Nanobody swaps against the DUF6673 domain-containing protein from Anaerotruncus

Target, DUF6673 domain-containing protein: MVKKFEFGSSRLDLDIAGNTFSISVADAGLAERLSRFGEEAIERSQNIRESEDVARQLAEACDFCDRTLDGVLGGGASEKIFSGREKDLFERIEVMNFLIDEINAFRAERLQKYSPNRAARRVKK
Starting binder, a nanobody (VHH): QVQLVESGGALVQPGGSLRLSCAASGFPVIFFQFRWYRQAPGKEREWVAGMGPGEGGTSYEDSVKGRFTISRDDARNTVYLQMNSLKPEDTAVYYCNVNVALNYWGQGTQVTVSS

Nothing here has been tested for affinity at the bench: the structures and the outcomes alike are computed predictions. Residues are numbered sequentially along each chain as shown, not by an antibody scheme.

The site is a helical surface on the target. Its greasy part includes Leu34, Phe37, Ile42, Ile48, Leu89, Phe90 and Ile93. Around that lie polar Ser35, Ser45 and Gln46, basic Arg49 and acidic Asp101. In the starting model, the binder's CDR1 does much of the work: Phe31 reaches into the patch around Ser45, Ile48, Leu89, Phe90 and Ile93, Ile30 rests on Phe90, Phe32 covers Ile42 and Ser45, and Arg35 forms a salt bridge with Asp101. From CDR2, Pro53 sits against Phe90 and Ile93. From CDR3, Val100 meets Gly38, Ala101 meets Leu34, and Asn99 hydrogen-bonds to Asp101. Each step below tries its swaps on the current lead, which at first is the starting design.

Step 1 makes two CDR1 swaps, Ile30 to Met and Phe31 to Trp. Scoring of the pair against the target places it below the current lead, a predicted loss, so the starting design stays. Ile30 had lain on the target's Phe90, and Met30 hardly reaches it. Trp31 keeps most of Phe31's neighbors and adds Leu58, but gives up Ile93. The larger Trp may simply fit this pocket less well, though Met30 could equally be at fault.

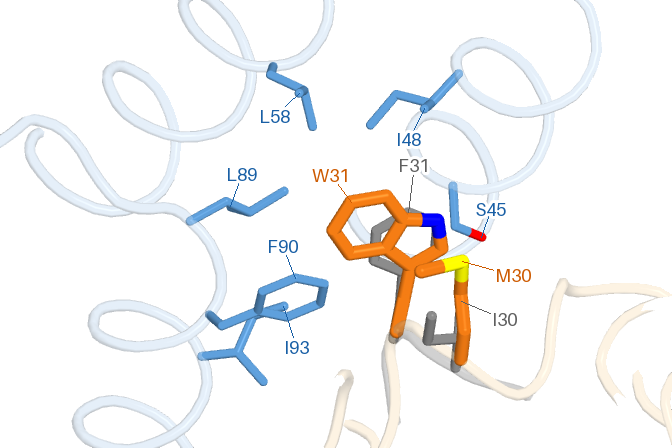
Close-up of Ile30 to Met and Phe31 to Trp, old side chains gray, new ones orange, and target residues including Ile48, Phe90 and Ile93 blue. Each close-up shows one of several predicted models, with close polar atoms joined by dashes; some don't hold up in repeat predictions, and the text doesn't count them.

Step 2 swaps Pro28 to Ser and Gln33 to Arg, both in CDR1. Applied to the current lead, the pair is predicted to favor binding, and it becomes the new lead. Pro28 had touched Ser45, Gln46 and Arg49; Ser28 keeps Ser45 and Arg49 and adds a hydrogen bond from its backbone to Ser45. Gln33 had only grazed Asn97 and Asp101, whereas Arg33 lies on Asn97 and forms a salt bridge with Asp101. Opposite charges plausibly help there, even though Asn99 loses its hydrogen bond to the same Asp101. The two swaps are not separated.

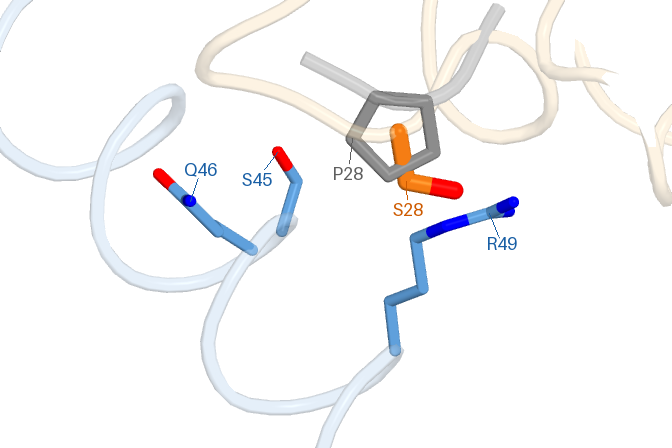
Close-up of Pro28 to Ser beside target residues Ser45, Gln46 and Arg49.

Step 3 swaps Gly54 to Leu in CDR2 and Leu102 to Met in CDR3. With both in place, predicted binding falls a long way, and the lead from step 2 stays. Gly54 had lightly touched Phe90; Leu54 now covers Phe90 and Ile93. Meanwhile Ile30 and Phe31 both lose Phe90, and Phe31 also loses Leu58. The bulkier Leu54 may be crowding out CDR1 residues that already use this surface. Met102 drops the slight contact Leu102 had with Ser35, so it may share the blame.

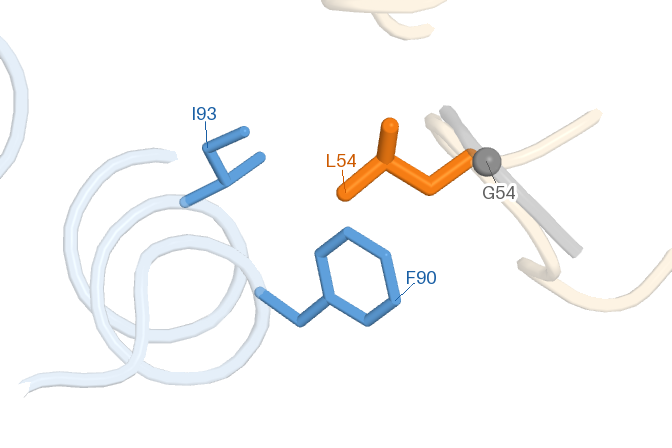
Close-up of Gly54 to Leu beside target residues Phe90 and Ile93.

Step 4 swaps Ile30 to Leu and Phe32 to Ser in CDR1. Scoring of the pair against the target places it far below the current lead, which is kept. Before the change, Ile30 lies on Phe90, and Phe32 covers Ala41, Ile42 and Ser45. Afterward the model finds no placement it can trust, so there are no new contacts to compare. Small, polar Ser32 cannot replace the greasy area of Phe32, which is a likely reason, but Leu30 came along with it.

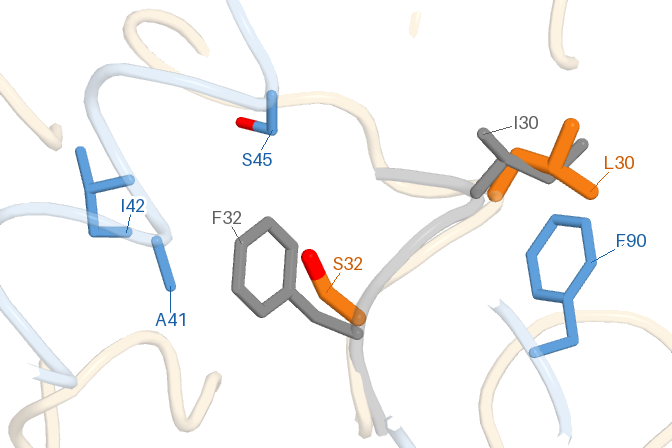
Close-up of Ile30 to Leu and Phe32 to Ser, the variant laid onto the earlier design's pose, with target residues Ala41, Ile42, Ser45 and Phe90.

Step 5 swaps Gly26 to Asp in CDR1 and Leu102 to Asn in CDR3. Applied to the current lead, the pair is predicted to favor binding, and it becomes the new lead. Residue 26 brushes Ile42 and Gln46 both before and after. The visible change is at 102: Leu102 had only skimmed Ser35, while the side chain of Asn102 hydrogen-bonds to both the backbone and the side chain of Ser35. A polar side chain suits polar Ser35 better than Leu does, which probably contributes, although Asp26 is not ruled out.

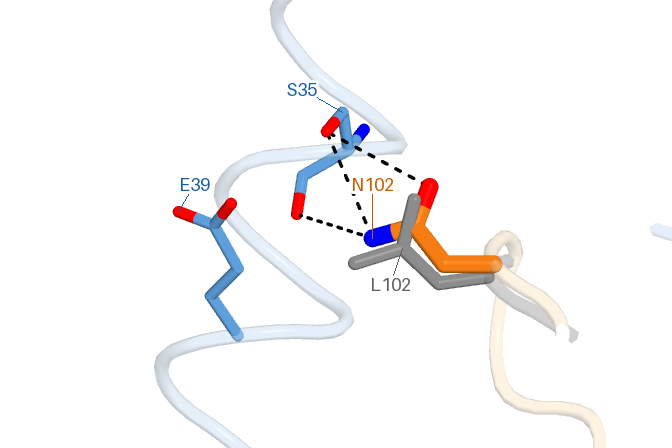
Close-up of Leu102 to Asn beside target residues Ser35 and Glu39.

Step 6 swaps Gly54 to Val in CDR2 and Ala101 to Asn in CDR3. With both in place, predicted binding falls steeply, and the lead from step 5 stays. Gly54 had a light touch on Phe90, and Ala101 sat against Leu34. The new complex has no dependable pose, so the contacts cannot say which swap does the harm. Asn101 does put a polar group where small, greasy Ala101 met a greasy Leu, a plausible mismatch.

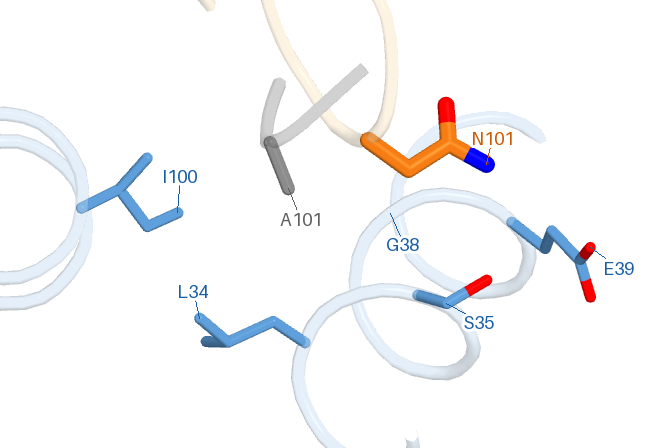
Close-up of Ala101 to Asn beside target residues including Leu34, Ser35 and Gly38.

Step 7 swaps Ser28 to Asp and Ile30 to Ser in CDR1. Scoring of the pair against the target places it below the current lead, so it is not carried forward. Asp28 keeps the contacts of Ser28 and adds a salt bridge with Arg49. Ser30 also hydrogen-bonds to Arg49, but it leaves Phe90, where Ile30 had been. Elsewhere Arg35 and Asp74 gain salt bridges, to Asp101 and Arg49, while Phe27 loses its backbone hydrogen bond to Gln46. The new polar contacts apparently do not repay the lost greasy one on Phe90.

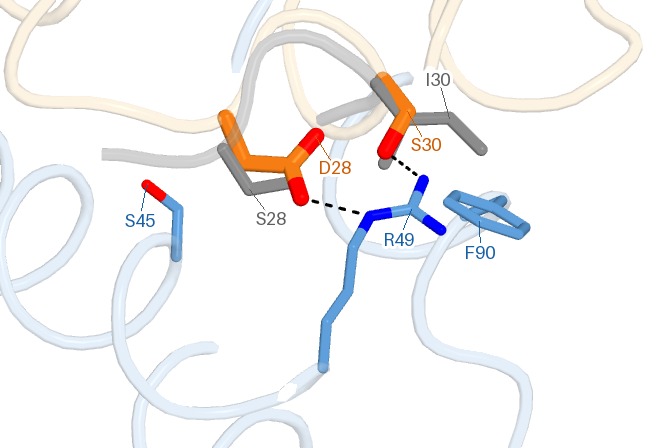
Close-up of Ser28 to Asp and Ile30 to Ser beside target residues Ser45, Arg49 and Phe90.

Step 8 makes two CDR2 swaps, Gly54 to Ala and Ser59 to His. Applied to the current lead, the pair is predicted to be about neutral, and the lead stays. Ala54 sits more firmly on Phe90 than Gly54 did, and His59 touches Lys125, where Ser59 had met nothing. Two added contacts bring no predicted gain. Ala is the smallest side chain that can be added to Gly, which may be why it is tolerated.

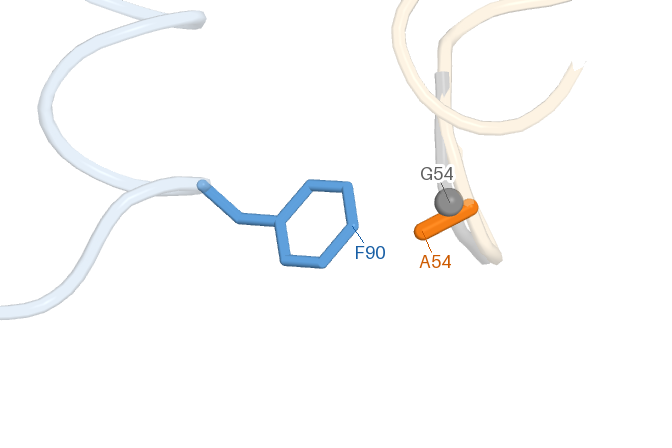
Close-up of Gly54 to Ala beside target residue Phe90.

Step 9 swaps Phe27 to Ser and Ser28 to Asn in CDR1. With both in place, predicted binding falls far below the current lead, which stays. Phe27 had covered Ile42 and hydrogen-bonded through its backbone to Gln46; Ser28 had its own backbone bond to Ser45 and touched Arg49. The variant gives no reliable pose. Losing the large aromatic over Ile42 is a reasonable suspect, but the swaps are not tested apart.

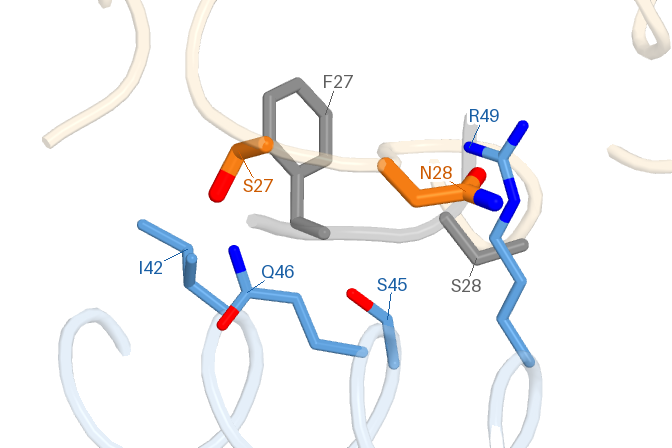
Close-up of Phe27 to Ser and Ser28 to Asn beside target residues Ile42, Ser45, Gln46 and Arg49.

Step 10 swaps Asp26 to Tyr in CDR1 and Val100 to Ala in CDR3. Scoring of the pair against the target places it about level with the current lead, which is kept. Tyr26 brushes Ile42 and Gln46 just as Asp26 did. Val100 had rested on Gly38, whereas smaller Ala100 only grazes Ile100 of the target. The pair as a whole is tolerated, so neither Asp26 nor Val100 looks critical, unless one swap hides the cost of the other.

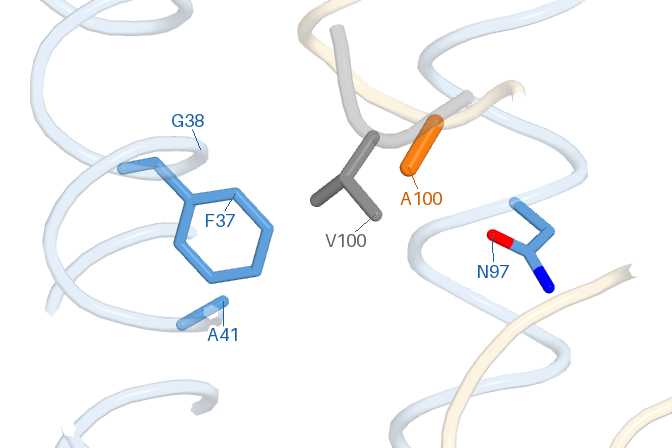
Close-up of Val100 to Ala beside target residues Phe37, Gly38, Ala41 and Asn97.

Step 11 swaps Ile30 to Leu and Phe32 to Trp in CDR1. Applied to the current lead, the pair is predicted to disfavor binding strongly, and the lead stays. Leu30 still lies on Phe90. Phe32 had covered Ala41, Ile42 and Ser45; Trp32 keeps Ala41 but turns to Phe37 and Ile93. Phe27 and Ser28 both lose their backbone hydrogen bonds, to Gln46 and Ser45. The larger ring of Trp may be displacing this end of CDR1.

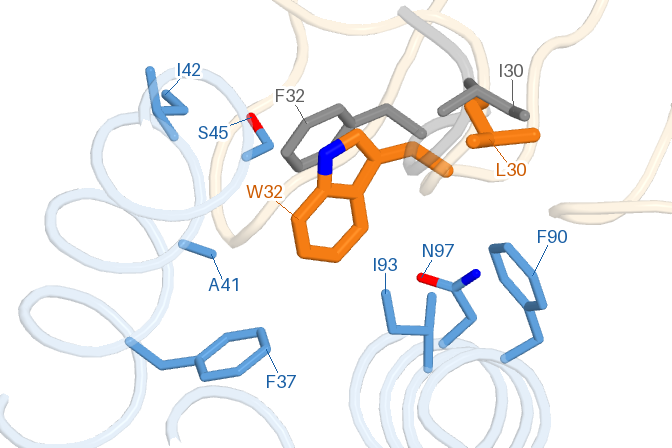
Close-up of Ile30 to Leu and Phe32 to Trp beside target residues including Phe37, Ala41, Ile42 and Ile93.

Step 12 swaps Phe31 to Leu in CDR1 and Val100 to Leu in CDR3. With both in place, predicted binding drops sharply, and the lead is unchanged. Phe31 had touched Ser45, Ile48, Leu58, Leu89, Phe90 and Ile93; Leu31 keeps only Ser45, Phe90 and Ile93. Leu100 moves from Gly38 to Phe37 and Ile100. Leu31 is smaller and lacks the aromatic ring, so it probably fills the pocket less well, but Leu100 may also contribute.

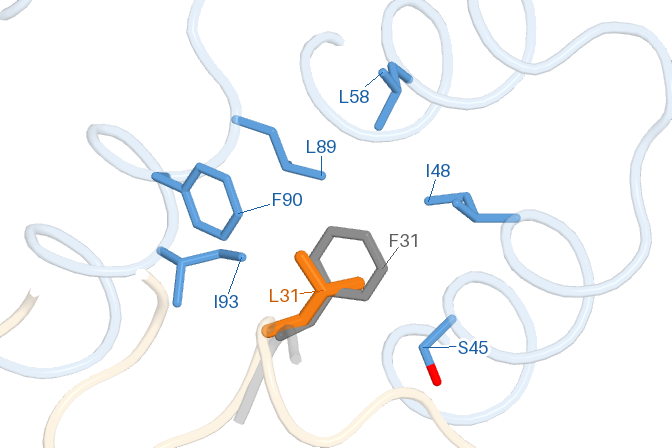
Close-up of Phe31 to Leu beside target residues including Ile48, Leu58, Leu89 and Phe90.

Step 13 swaps Phe31 to Tyr in CDR1 and Ser59 to Thr in CDR2. Scoring of the pair against the target places it about level with the current lead, which stays. Tyr31 keeps every contact of Phe31 except Leu58, and residue 59 meets nothing on the target in either form. Tyr preserves the aromatic ring, which may be why the pocket accepts it.

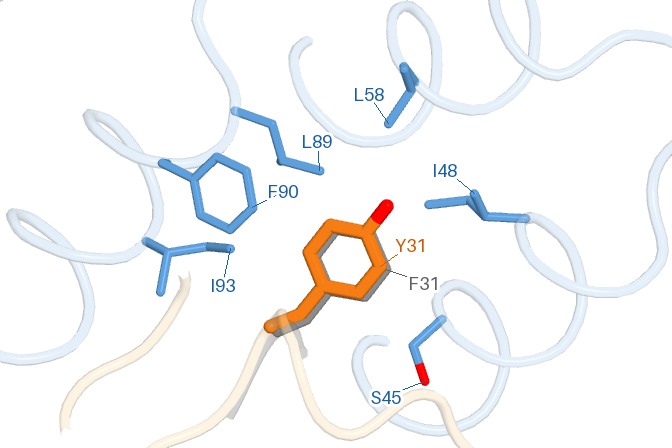
Close-up of Phe31 to Tyr, from the pair with Ser59 to Thr, beside target residues including Ser45, Leu58 and Phe90.

Step 14 swaps Phe31 to Tyr again, now with Tyr104 to His in CDR3. Applied to the current lead, the pair is predicted to disfavor binding, so it is dropped. Tyr31 makes the same contacts as in step 13, where it came out about neutral beside a swap that touches nothing. That points to His104. It still rests on Ile42, as Tyr104 did, but its smaller, more polar ring may suit that greasy residue less.

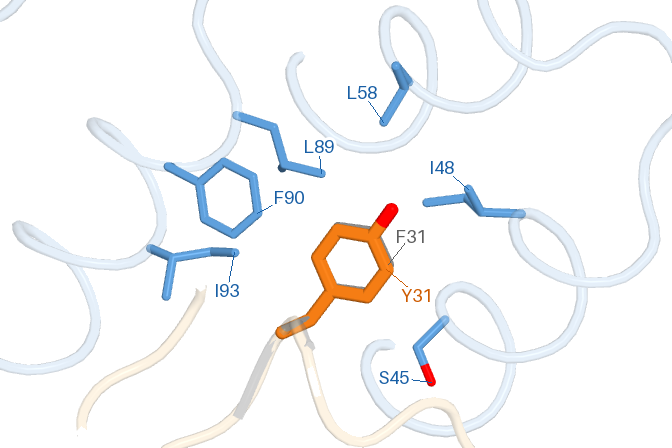
Close-up of Phe31 to Tyr, from the pair with Tyr104 to His, beside target residues including Ile48, Leu89 and Ile93.

Step 15 swaps Phe27 to Asp in CDR1 and Thr58 to Val in CDR2. With both in place, predicted binding falls far below the current lead, which is kept. Phe27 had covered Ile42 and bonded through its backbone to Gln46, while Thr58 had no lasting contact with the target. No trustworthy pose emerges for the variant. A charged Asp is a poor match for Ile42, so it is the likelier culprit.

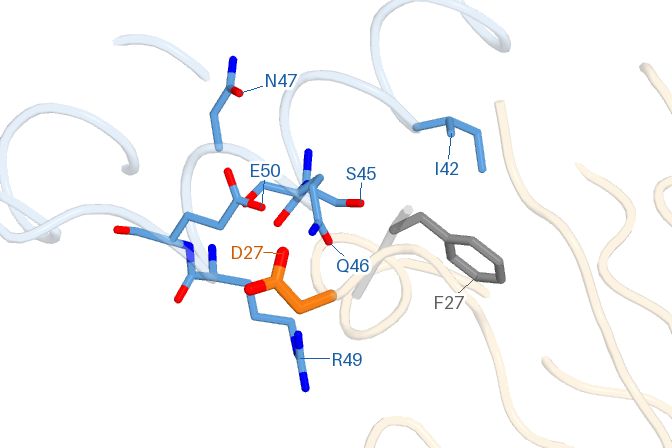
Close-up of Phe27 to Asp, the variant laid onto the earlier design's pose, with target residues including Ile42, Gln46 and Arg49.

Step 16 swaps Phe34 to Met and Arg35 to Phe in CDR1. Scoring of the pair against the target places it above the current lead, and it becomes the new lead. Residue 34 touches nothing on the target before or after. Arg35 had hydrogen-bonded to the backbone of Lys125, and Phe35 makes no steady contact at all. The contacts therefore do not explain the predicted gain.

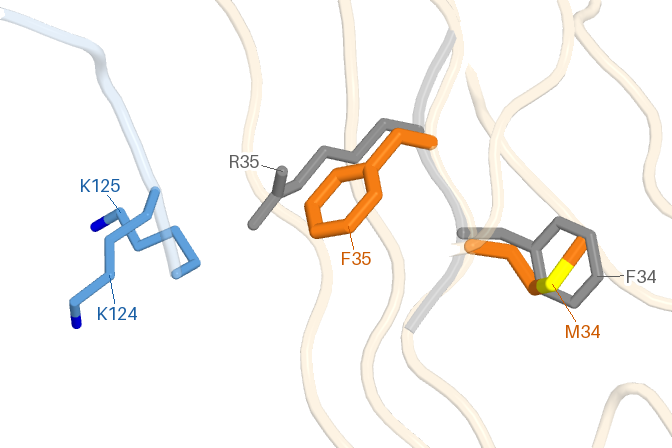
Close-up of Phe34 to Met and Arg35 to Phe beside target residues Lys124 and Lys125.

The design from step 16 is the best overall, and is predicted to bind far better than the start. It carries Asp26, Ser28, Arg33, Met34, Phe35 and Asn102.

Final binder: QVQLVESGGALVQPGGSLRLSCAASDFSVIFFRMFWYRQAPGKEREWVAGMGPGEGGTSYEDSVKGRFTISRDDARNTVYLQMNSLKPEDTAVYYCNVNVANNYWGQGTQVTVSS

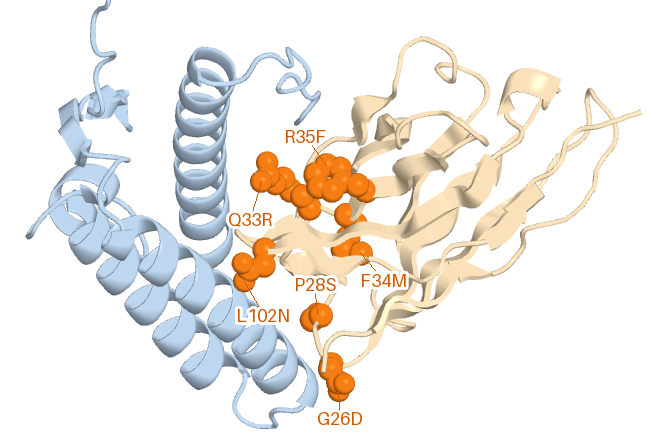
The whole final complex, target pale blue and binder pale orange, with the side chains that differ from the start shown as orange spheres.

What the predictions favor for this target is a greasy, mostly aromatic CDR1 framed by a few well-placed polar contacts. Position 31 wants an aromatic of about the size of Phe: Tyr is tolerated, while Trp and Leu came out worse, each with a partner swap. Phe27 and Phe32 lie over Ile42, and every replacement tried there was costly, though never tested alone. Ile30 belongs against Phe90; Met, Leu and Ser all appeared in losing pairs.

Around that core, Arg33 can pair with Asp101, Ser28 can sit by Ser45 and Arg49, and Asn102 can hydrogen-bond to Ser35. Each arrived in a winning pair, so its own share is unproven. Position 54 is best kept small, as Gly or Ala, since the pairs with Leu and Val fell far. Small Ala101 against Leu34 and Tyr104 against Ile42 are also worth keeping. The things to avoid are polar or charged side chains facing Ile42, extra bulk near Phe90, and trading greasy contact on Phe90 for new bonds to Arg49.